User: The target is the molybdopterin synthase sulfur carrier subunit from Sulfobacillus: MSIMVLFFSFAADRMNARQKLYDLDGTMTVKEFFEKFLVKPLGDPFDAWLFSVNQEWVDGDAQLHDGDEVAVVPPVSGG

The starting antibody Fv, with each chain numbered sequentially, is: VH: QVQLQQSGAELVKPGASVKLSCKASGYLSSKPTSNWVRQRPEQGLEWIGWISMENGKTQYNEKFKGKATLTTDTSSSTAYMQLSRLTSEDSAVYFCARADWFSKEIYWGQGTLVTVSA VL: DIVMTQSPATLSVTPGDRVSLSCRASQSIFLLLHWYQQKSHESPRLLIKYASLLDSGIPSRFSGSGSGSDFTLSINSVEPEDVGVYYCQNLVEEPYTFGAGTKLELK

Predicted complex (target, then binder):
Amino acid sequence: MSIMVLFFSFAADRMNARQKLYDLDGTMTVKEFFEKFLVKPLGDPFDAWLFSVNQEWVDGDAQLHDGDEVAVVPPVSGG
Amino acid sequence: QVQLQQSGAELVKPGASVKLSCKASGYLSSKPTSNWVRQRPEQGLEWIGWISMENGKTQYNEKFKGKATLTTDTSSSTAYMQLSRLTSEDSAVYFCARADWFSKEIYWGQGTLVTVSA
Amino acid sequence: DIVMTQSPATLSVTPGDRVSLSCRASQSIFLLLHWYQQKSHESPRLLIKYASLLDSGIPSRFSGSGSGSDFTLSINSVEPEDVGVYYCQNLVEEPYTFGAGTKLELK
């Protein structure tokens, strides 16, 4: 399954990318995805960030599906 | 409880400079930026810029480059904005605001009135 | 610069009315929009974060919706203390521009 992940502001700086495509083996939640692929390059724990799926805010329990657009937003802009 | 205290009102002549301050008391998270906002009489809000309280990095609205200079004193948790070469168009209330990284709250100072009069 | 257009400029209401305030961005800002309330002679107060997230301590009669370029602040039953000016702010890119505001007043 493939998802597109958008990184805003500070998150984009840490990822050195504004968007990235991820090919995933099977289904997972937003939190499982963050812990597996994002926690290290982003450098702050899950609760520091905001997540949307297809332009709706979600919590970590939200399931990811093929073709989903996930956004990672820092809690504040700037910096 | 975070509180932002801004410096008192300023009455100055055209061509002068002023330095406004914004001091925080209480707890802030480890990544605060201090934002500055102008509100001219009967006008809306204008974003001026921000400064990192952590490392002093700044960003300015292009409109205010050369007019505003942002600095900090991290030991006192104080942000400063110097306004240069003042004209009557600079007469306004100037607000500071700080965002807390984890609570996602935004705290606003009470504003500082600057009046530029001949 | 992203232009934030608010309408109406002034809204005259009676307590108990349901009202909607519009904010439109000149380009997509995704969900990256804050709403503020400013009462007379006061600092702005954050109401809604990121289009739809109610700030701590804000009454539940306030809500925000929208994404992309069209956003709405709703008050489901206006109270007299809601008088003031409401601003939206772009947070997607600098300069973090505000709209011109909607003044909410009592009839």
């Amino acid at each position: 399954m493939s998802i597109m992940v958008l990184f805003f502001s500070f998150a984009a700086d840490r990822m050195n990318a504004r968007q990235k495509l991820y090919d995933l083996d099977g289904t997972m939640t937003v939190k499982e995805f963050f812990e597996k692929f994002l926690v290290k390059p982003l450098g702050d724990p899950f609760d520091a960030w905001l997540f949307s799926v297809n332009q709706e805010w979600v919590d970590g329990d939200a399931q990811l599906h093929d073709g989903d657009e996930v956004a990672v937003v820092p809690p504040v802009s700037g910096g | 409880q975070v509180q932002l205290q801004q410096s008192g009102a300023e009455l100055v002549k055209p061509g002068a400079s002023v330095k406004l301050s914004c001091k925080a008391s209480g707890y802030l998270s480890s990544k605060p930026t201090s934002n500055w906002v102008r509100q001219r009489p009967e006008q809306g809000l204008e974003w001026i810029g921000w400064i990192s309280m952590e490392n002093g990095k700044t960003q300015y609205n292009e409109k205010f480059k050369g007019k505003a200079t942002l600095t900090t004193d991290t030991s006192s948790s104080t942000a400063y904005m110097q306004l240069s070469r003042l004209t009557s168009e600079d007469s306004a209330v100037y607000f500071c605001a700080r965002a807390d990284w984890f609570s996602k709250e935004i705290y606003w100072g009470q504003g500082t009135l600057v009046t530029v009069s001949a | 610069d992203i232009v934030m257009t608010q309408s109406p400029a002034t809204l005259s209401v009676t307590p108990g009315d349901r009202v909607s305030l519009s904010c439109r961005a000149s380009q997509s800002i995704f969900l990256l929009l804050h709403w503020y309330q400013q009462k007379s002679h006061e600092s702005p107060r954050l109401l809604i974060k990121y289009a739809s997230l109610l700030d701590s301590g804000i009454p539940s009669r306030f809500s925000g919706s929208g994404s992309g370029s069209d956003f709405t602040l709703s008050i489901n039953s206006v109270e007299p203390e809601d008088v003031g000016v409401y601003y939206c702010q772009n947070l997607v890119e600098e300069p973090y521009t505000f709209g011109a505001g909607t003044k909410l007043e009592l009839k």

All structures and effects here come from computation, not experiment.

Does heavy Trp50→His with light Leu31→Tyr disrupt the binder's association with the target?

Advisor: No, predicted association is essentially unaffected. Light Tyr31 keeps leucine's contacts with target Gln55 and Trp57 and adds a hydrogen bond to target Ser52. The smaller heavy His50 lets go of the target's tail, Gly78 and Gly79, but the pose shifts and heavy Asn35 picks up both, perhaps compensating. The starting design remains the template for further mutations.

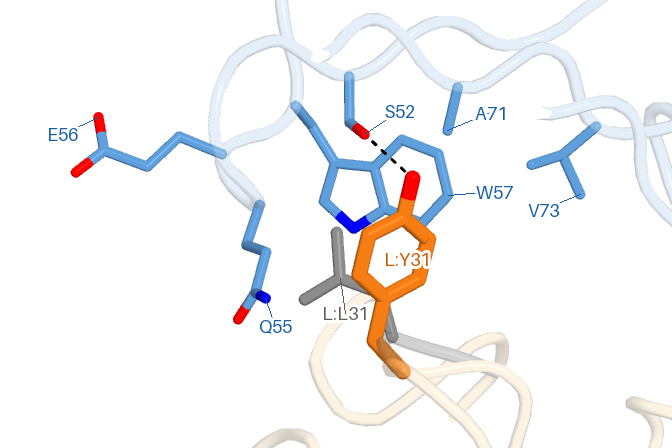
Light Leu31→Tyr near target Ser52, Gln55 and Trp57, with the old side chain gray, the new one orange and target residues blue. The close-ups each come from a single predicted structure, whose polar contacts are dashed; the description keeps to bonds found in a majority of the models.

User: Would heavy Trp101→Phe with light Ser52→Thr and Val92→Leu hurt how this binder sticks?

Advisor: No, the prediction shows no real effect, so the template stays. Heavy Phe101 still lies against target Phe10 and Pro75, trading Val76 for Asp44 and Ala48. Light Leu92 keeps target Phe8, and light Thr52, like serine, only grazes target Trp57. These conservative swaps seem to preserve the chemistry.

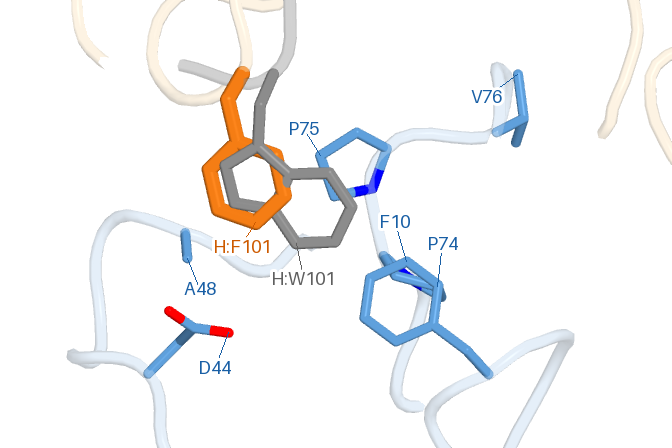
Heavy Trp101→Phe among target Phe10, Asp44, Ala48 and Pro75.

User: Which direction does affinity move with light Leu31→Pro, Leu32→Val and Leu53→Ser?

Advisor: Sharply downward, by prediction. In the template, these leucines cover target Phe8, Gln55, Trp57 and Val73. No reliable pose emerges for the mutant, so I can only infer that smaller side chains and proline's constrained backbone spoil the fit to this largely hydrophobic patch.

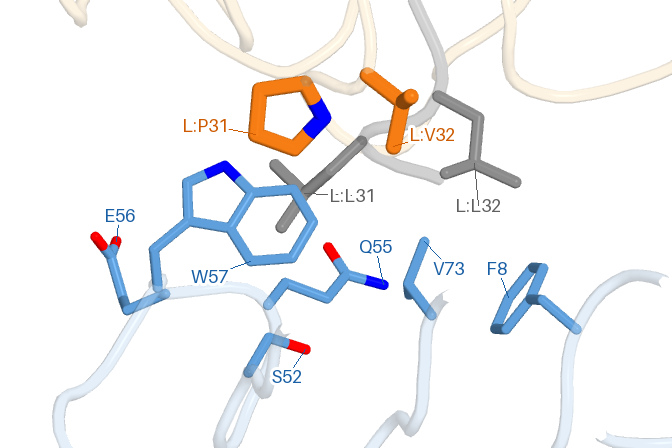
Light Leu31→Pro and Leu32→Val near target Phe8, Trp57 and Val73.

User: Does heavy Ala99→Val with light Leu53→Ile disrupt association?

Advisor: No, modelled association is about the same, and neither mutation is kept. Light Ile53 rests on target Trp57 as leucine does. Heavy Val99, though larger than alanine, has less contact with target Val76, while heavy Phe102 gains target Pro45.

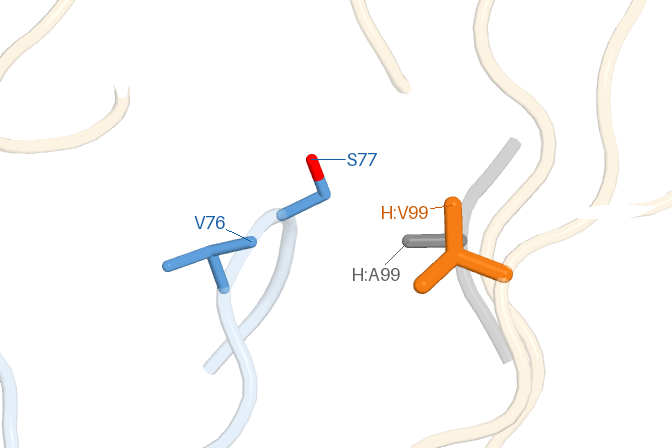
Heavy Ala99→Val beside target Val76 and Ser77.

User: Would heavy Trp101→Met and Lys104→Glu with light Leu53→Trp hurt binding?

Advisor: Yes, they're predicted to hurt badly. In the template, heavy Trp101 and Lys104 both meet target Pro75, and light Leu53 touches target Trp57. The new complex is too uncertain to read. Heavy Glu104 might be repelled by nearby target Asp47, but the other mutations could also contribute.

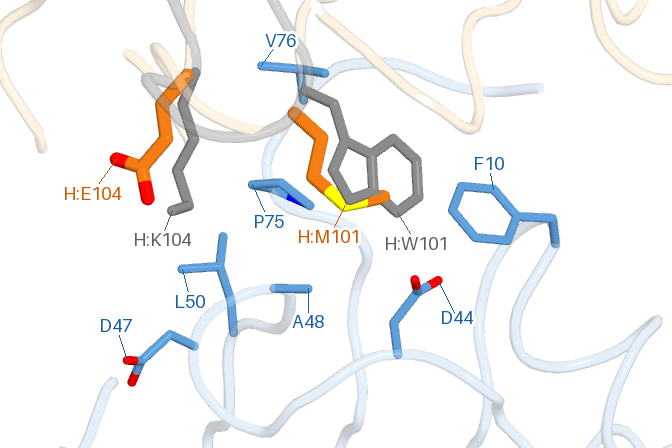
Heavy Trp101→Met and Lys104→Glu near target Phe10, Asp47 and Pro75.

User: Which way does affinity go with light Phe30→Ser, Leu31→Ile and Tyr50→Ser?

Advisor: Far downward in the prediction, with no dependable pose. The template's light Phe30 covers target Phe8 and Gln55. Its light Tyr50 sits against target Leu50, Trp57 and Val73 and hydrogen-bonds to the backbone of Pro74 and Pro75. Serine is probably too short to stand in for these rings.

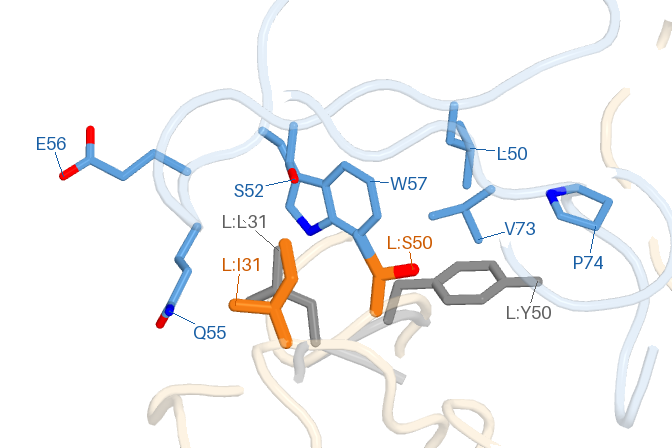
Light Tyr50→Ser and Leu31→Ile near target Leu50, Trp57 and Val73.

User: Does heavy Asp100→Asn with light Tyr50→Lys and Tyr96→Phe disrupt association?

Advisor: Yes, predicted association is severely disrupted, and the binder cannot be placed with confidence. In the template, heavy Asp100 only brushes target Val76, and light Tyr96 touches target Ser77. The much better connected light Tyr50 is the likeliest loss, since a flexible, charged lysine poorly mimics its ring.

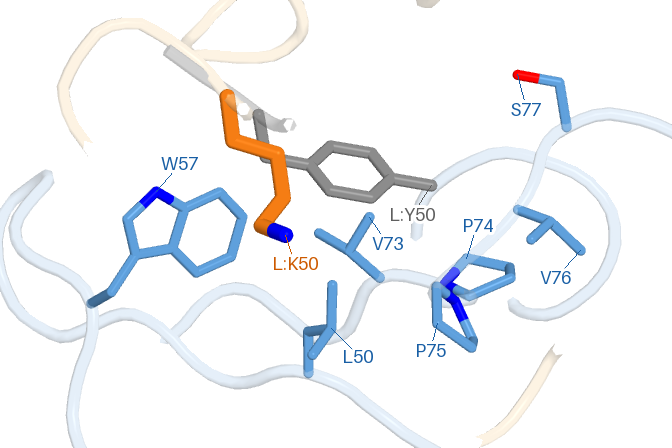
Light Tyr50→Lys among target Leu50, Trp57 and Pro74.

User: Would light Leu32→Val, Leu91→Arg and Tyr96→Ile hurt how it sticks?

Advisor: Yes, a large loss is expected. The template's light Leu32 contacts target Phe8 and Val73, while light Tyr96 and, marginally, Leu91 meet target Ser77. Reduced packing or a poorly accommodated arginine could be responsible, but there is no trustworthy pose to check.

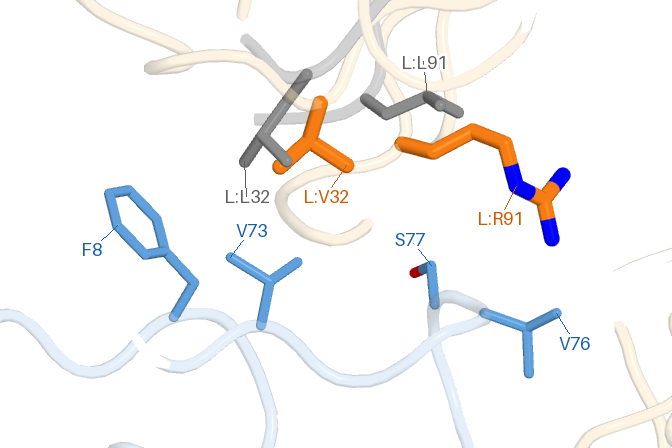
Light Leu32→Val and Leu91→Arg near target Phe8, Val73 and Ser77.

User: Where does affinity move with heavy Lys31→Leu and Ala99→Arg plus light Leu91→Ile?

Advisor: Downward, as computed. Heavy Leu31 cannot form lysine's salt bridge to target Asp44, and heavy Arg99 only skims the target's tail, where alanine fits against Val76. Light Ile91 stays marginal. Light Tyr50 also loses target Val73 and its hydrogen bond to Pro74, so the cost may be shared.

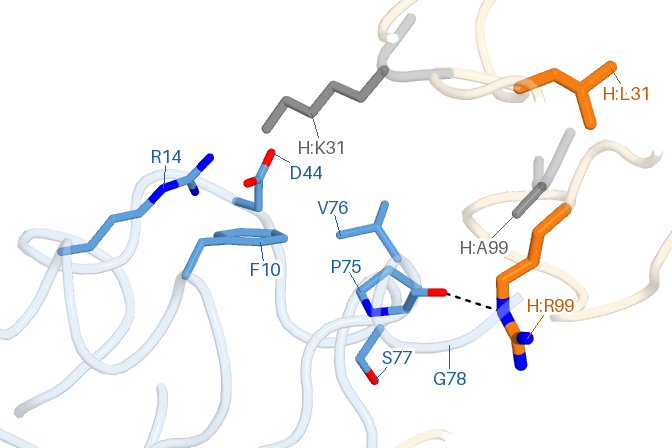
Heavy Ala99→Arg and Lys31→Leu with target Asp44 and Val76.

User: Do heavy Thr33→Ile and Trp50→Tyr with light Ser52→Leu disrupt association?

Advisor: No, predicted association holds level, and the template stays. Heavy Ile33 and Tyr50 leave the target's tail for its Phe10, light Leu52 settles on target Trp57, and heavy Lys57 forms a salt bridge with target Asp13. The contacts don't explain why these additions bring no gain.

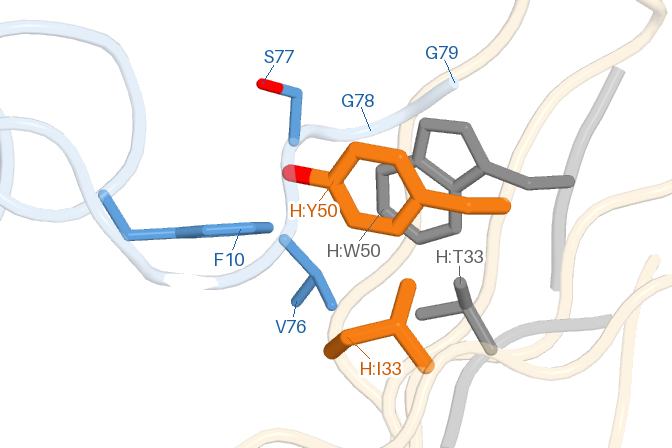
Heavy Trp50→Tyr and Thr33→Ile near target Phe10, Gly78 and Gly79.

User: Would light Phe30→Tyr and Leu31→Thr hurt binding?

Advisor: Yes, they're predicted to hurt. Light Tyr30 keeps target Phe8 and Gln55, adds Leu6 and Ala71, and hydrogen-bonds to target Ser52 and Glu69. Light Thr31 keeps target Trp57 but loses Gln55. Perhaps the new bonds fail to repay the cost of burying polar groups and giving up leucine.

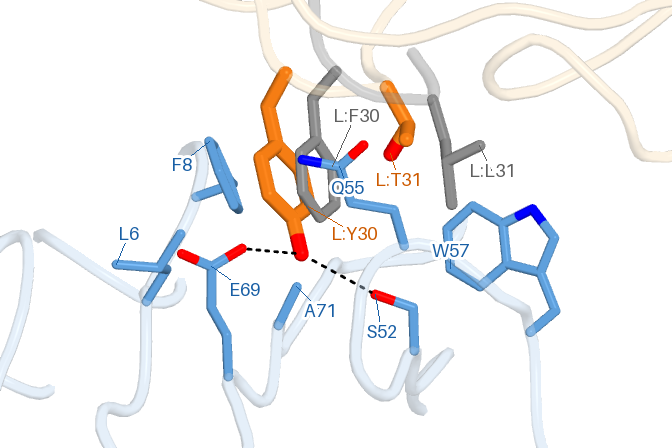
Light Phe30→Tyr and Leu31→Thr near target Phe8, Ser52, Gln55 and Glu69.

User: Which direction does affinity take with heavy Trp101→Tyr and light Leu53→Ile?

Advisor: Neither; predicted affinity stays put, as does the template. Heavy Tyr101 retains target Phe10 and Pro75 and hydrogen-bonds to Asp44, while light Ile53 keeps target Trp57. Heavy Lys104 slips off target Pro75, possibly offsetting the new bond.

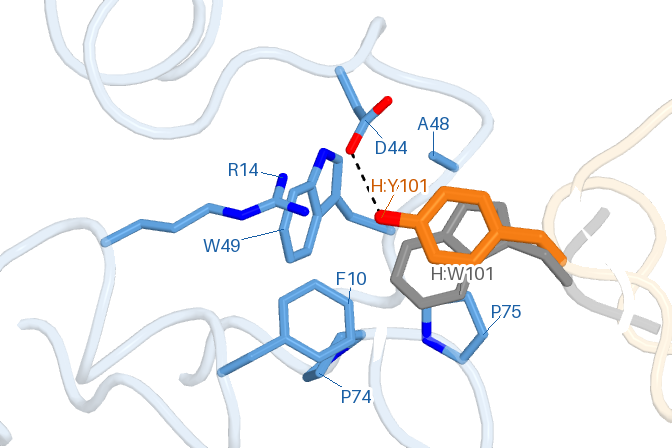
Heavy Trp101→Tyr among target Phe10, Asp44 and Pro75.

User: Does heavy Trp101→Tyr disrupt association when joined by light Leu31→Ile and Val92→Ile?

Advisor: Yes, modelled association weakens. Heavy Tyr101 makes the same contacts as in the previous design, which points toward the light mutations. Light Ile31 loses target Gln55, and light Ile92 loses target Phe8, suggesting that shape matters here as well as hydrophobicity.

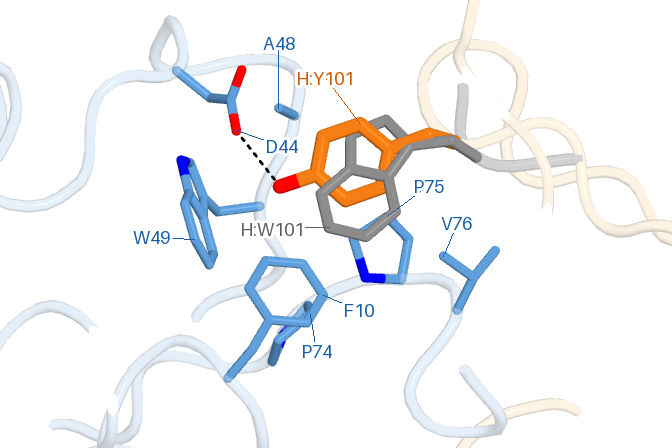
Heavy Trp101→Tyr with target Phe10, Asp44, Ala48 and Val76.

User: Would heavy Lys31→Arg, Ser103→Arg and Lys104→Arg hurt how it sticks?

Advisor: No, they're predicted to help a great deal, and this design becomes the template. Heavy Arg104 keeps target Pro75 and trades contact with Leu50 for a hydrogen bond to the Asp47 backbone, a job that suits arginine's long reach and multiple donors. Heavy Arg31 preserves the salt bridge to target Asp44, still near the like-charged target Arg14, and heavy Arg103 makes no lasting contact. The target's terminal glycines pass from heavy Trp50 to heavy Asn35. Heavy Arg104 is a plausible source of the gain, though it is not tested alone.

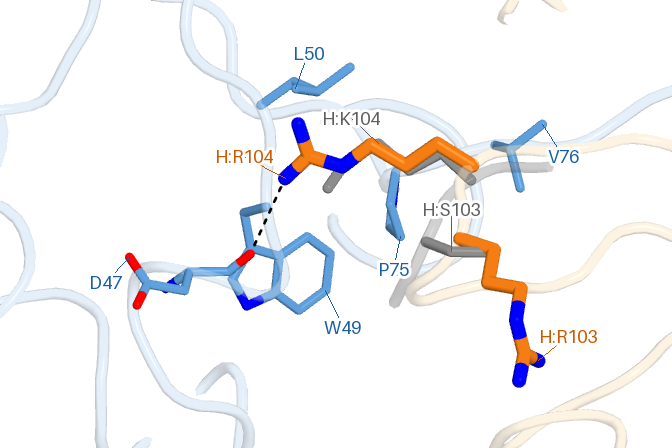
Heavy Lys104→Arg and Ser103→Arg near target Asp47, Leu50 and Pro75.

User: Which way does affinity move with heavy Arg104→Phe plus light Leu32→Val and Gln89→Asn?

Advisor: Steeply downward from the new template, by prediction. Heavy Phe104 touches target Leu50 and Pro75, but its ring cannot hydrogen-bond to Asp47. The shorter light Asn89 loses a bond to the backbone of target Gly79, while light Val32 still reaches target Phe8. Packing apparently cannot replace those polar links.

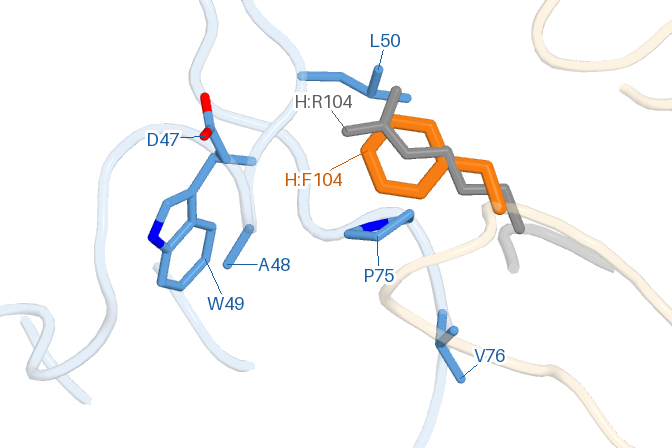
Heavy Arg104→Phe beside target Asp47, Leu50 and Pro75.

User: Do heavy Trp101→Asp and Glu105→Lys disrupt association?

Advisor: No, predicted association is promoted, making this the template. Heavy Asp101 gives up tryptophan's contacts with target Phe10, Ala48, Trp49 and Pro74 but keeps Pro75. It hydrogen-bonds to the backbone of target Val76 and Ser77 and to the Ser77 side chain, so a compact acceptor seems to suit the tail. Light His34 also gains a bond to the target Val76 backbone. Heavy Lys105, like glutamate, only grazes that valine, though its charge could contribute.

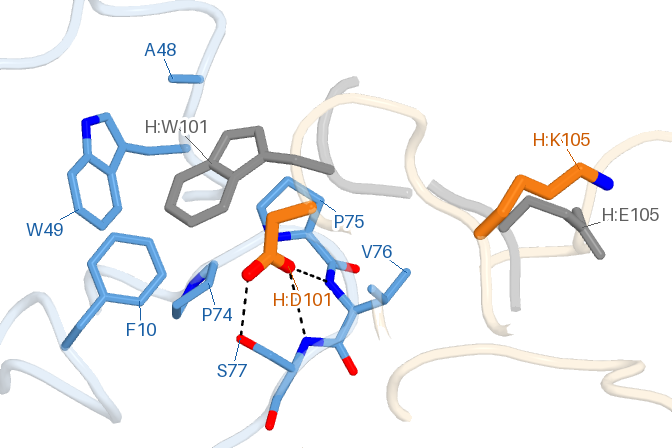
Heavy Trp101→Asp and Glu105→Lys near target Pro75, Val76 and Ser77.

User: Would light Leu31→Tyr and Tyr50→Ile hurt binding?

Advisor: Yes, they're predicted to hurt greatly, leaving no credible pose. In this template, light Leu31 spans target Gln55 to Trp57, while light Tyr50 bridges target Leu50, Trp57 and the tail. Light Tyr31 is tolerated in an earlier design, so losing light Tyr50 is the likelier cause.

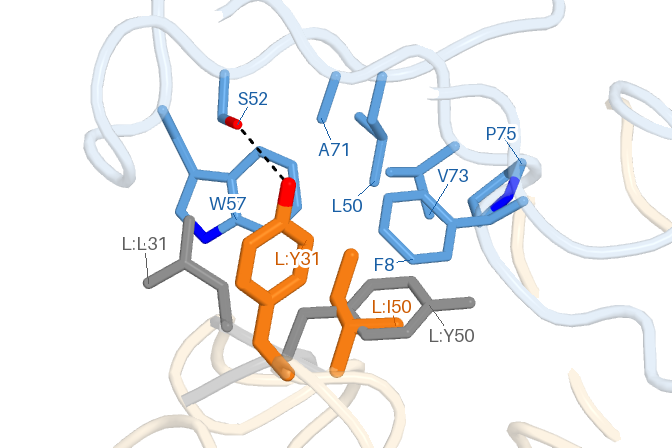
Light Tyr50→Ile and Leu31→Tyr near target Leu50, Trp57 and Pro75.

User: Which direction does affinity move with heavy Arg104→Ile and light Tyr50→Met?

Advisor: Far downward, as modelled. Heavy Ile104 touches target Leu50 but loses Asp47 and Pro75. Light Met50 holds target Leu50 and Trp57 but none of tyrosine's contacts with the tail. The pose shifts and heavy Asp101 loses its hydrogen bonds too, suggesting that these interactions support one another.

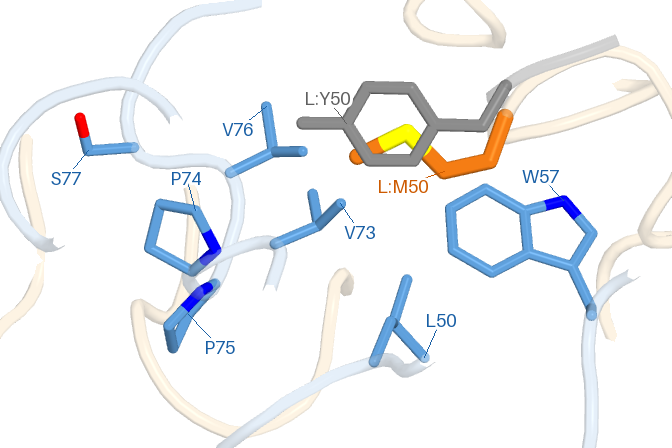
Light Tyr50→Met among target Leu50, Trp57, Pro74 and Ser77.

User: Which design is best overall?

Advisor: The one carrying heavy Lys31→Arg, Trp101→Asp, Ser103→Arg, Lys104→Arg and Glu105→Lys, with the light chain unchanged. It is predicted to bind far better than the start, through a confidently modelled interface: VH: QVQLQQSGAELVKPGASVKLSCKASGYLSSRPTSNWVRQRPEQGLEWIGWISMENGKTQYNEKFKGKATLTTDTSSSTAYMQLSRLTSEDSAVYFCARADDFRRKIYWGQGTLVTVSA VL: DIVMTQSPATLSVTPGDRVSLSCRASQSIFLLLHWYQQKSHESPRLLIKYASLLDSGIPSRFSGSGSGSDFTLSINSVEPEDVGVYYCQNLVEEPYTFGAGTKLELK

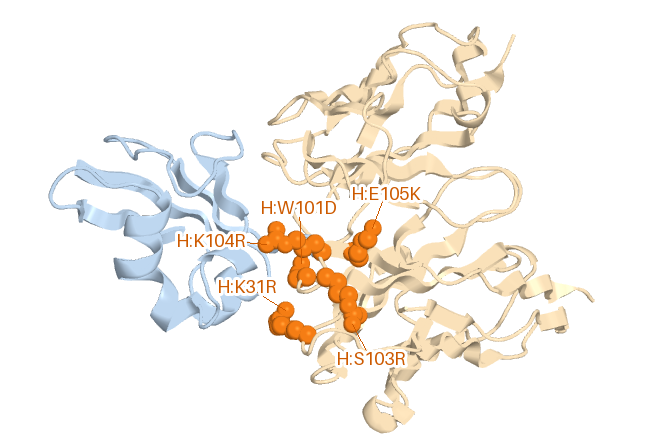
The final complex, with the target pale blue, the binder pale orange and side chains that differ from the start as orange spheres.

User: What does this target want from a binder?

Advisor: The predictions favor hydrophobic cover for target Phe8 and Trp57, combined with hydrogen bonds to the tail. Light Tyr50 serves both roles, its ring lying on target Trp57 and its hydroxyl reaching the tail's backbone. Light Phe30, Leu31, Leu32, Leu53 and Val92 supply the surrounding packing.

On the heavy chain, they favor arginine at 104, bonding to the target Asp47 backbone, and aspartate at 101, bonding to target Val76 and Ser77. Swapping aromatics at heavy 50 or 101 brings no predicted gain.

They argue against replacing light Tyr50, shortening light Leu32, putting proline, threonine or isoleucine at light 31, crowding the tail with arginine at heavy 99 or light 91, and making heavy 104 acidic or hydrophobic. Because every design combines mutations, each of these preferences remains an inference.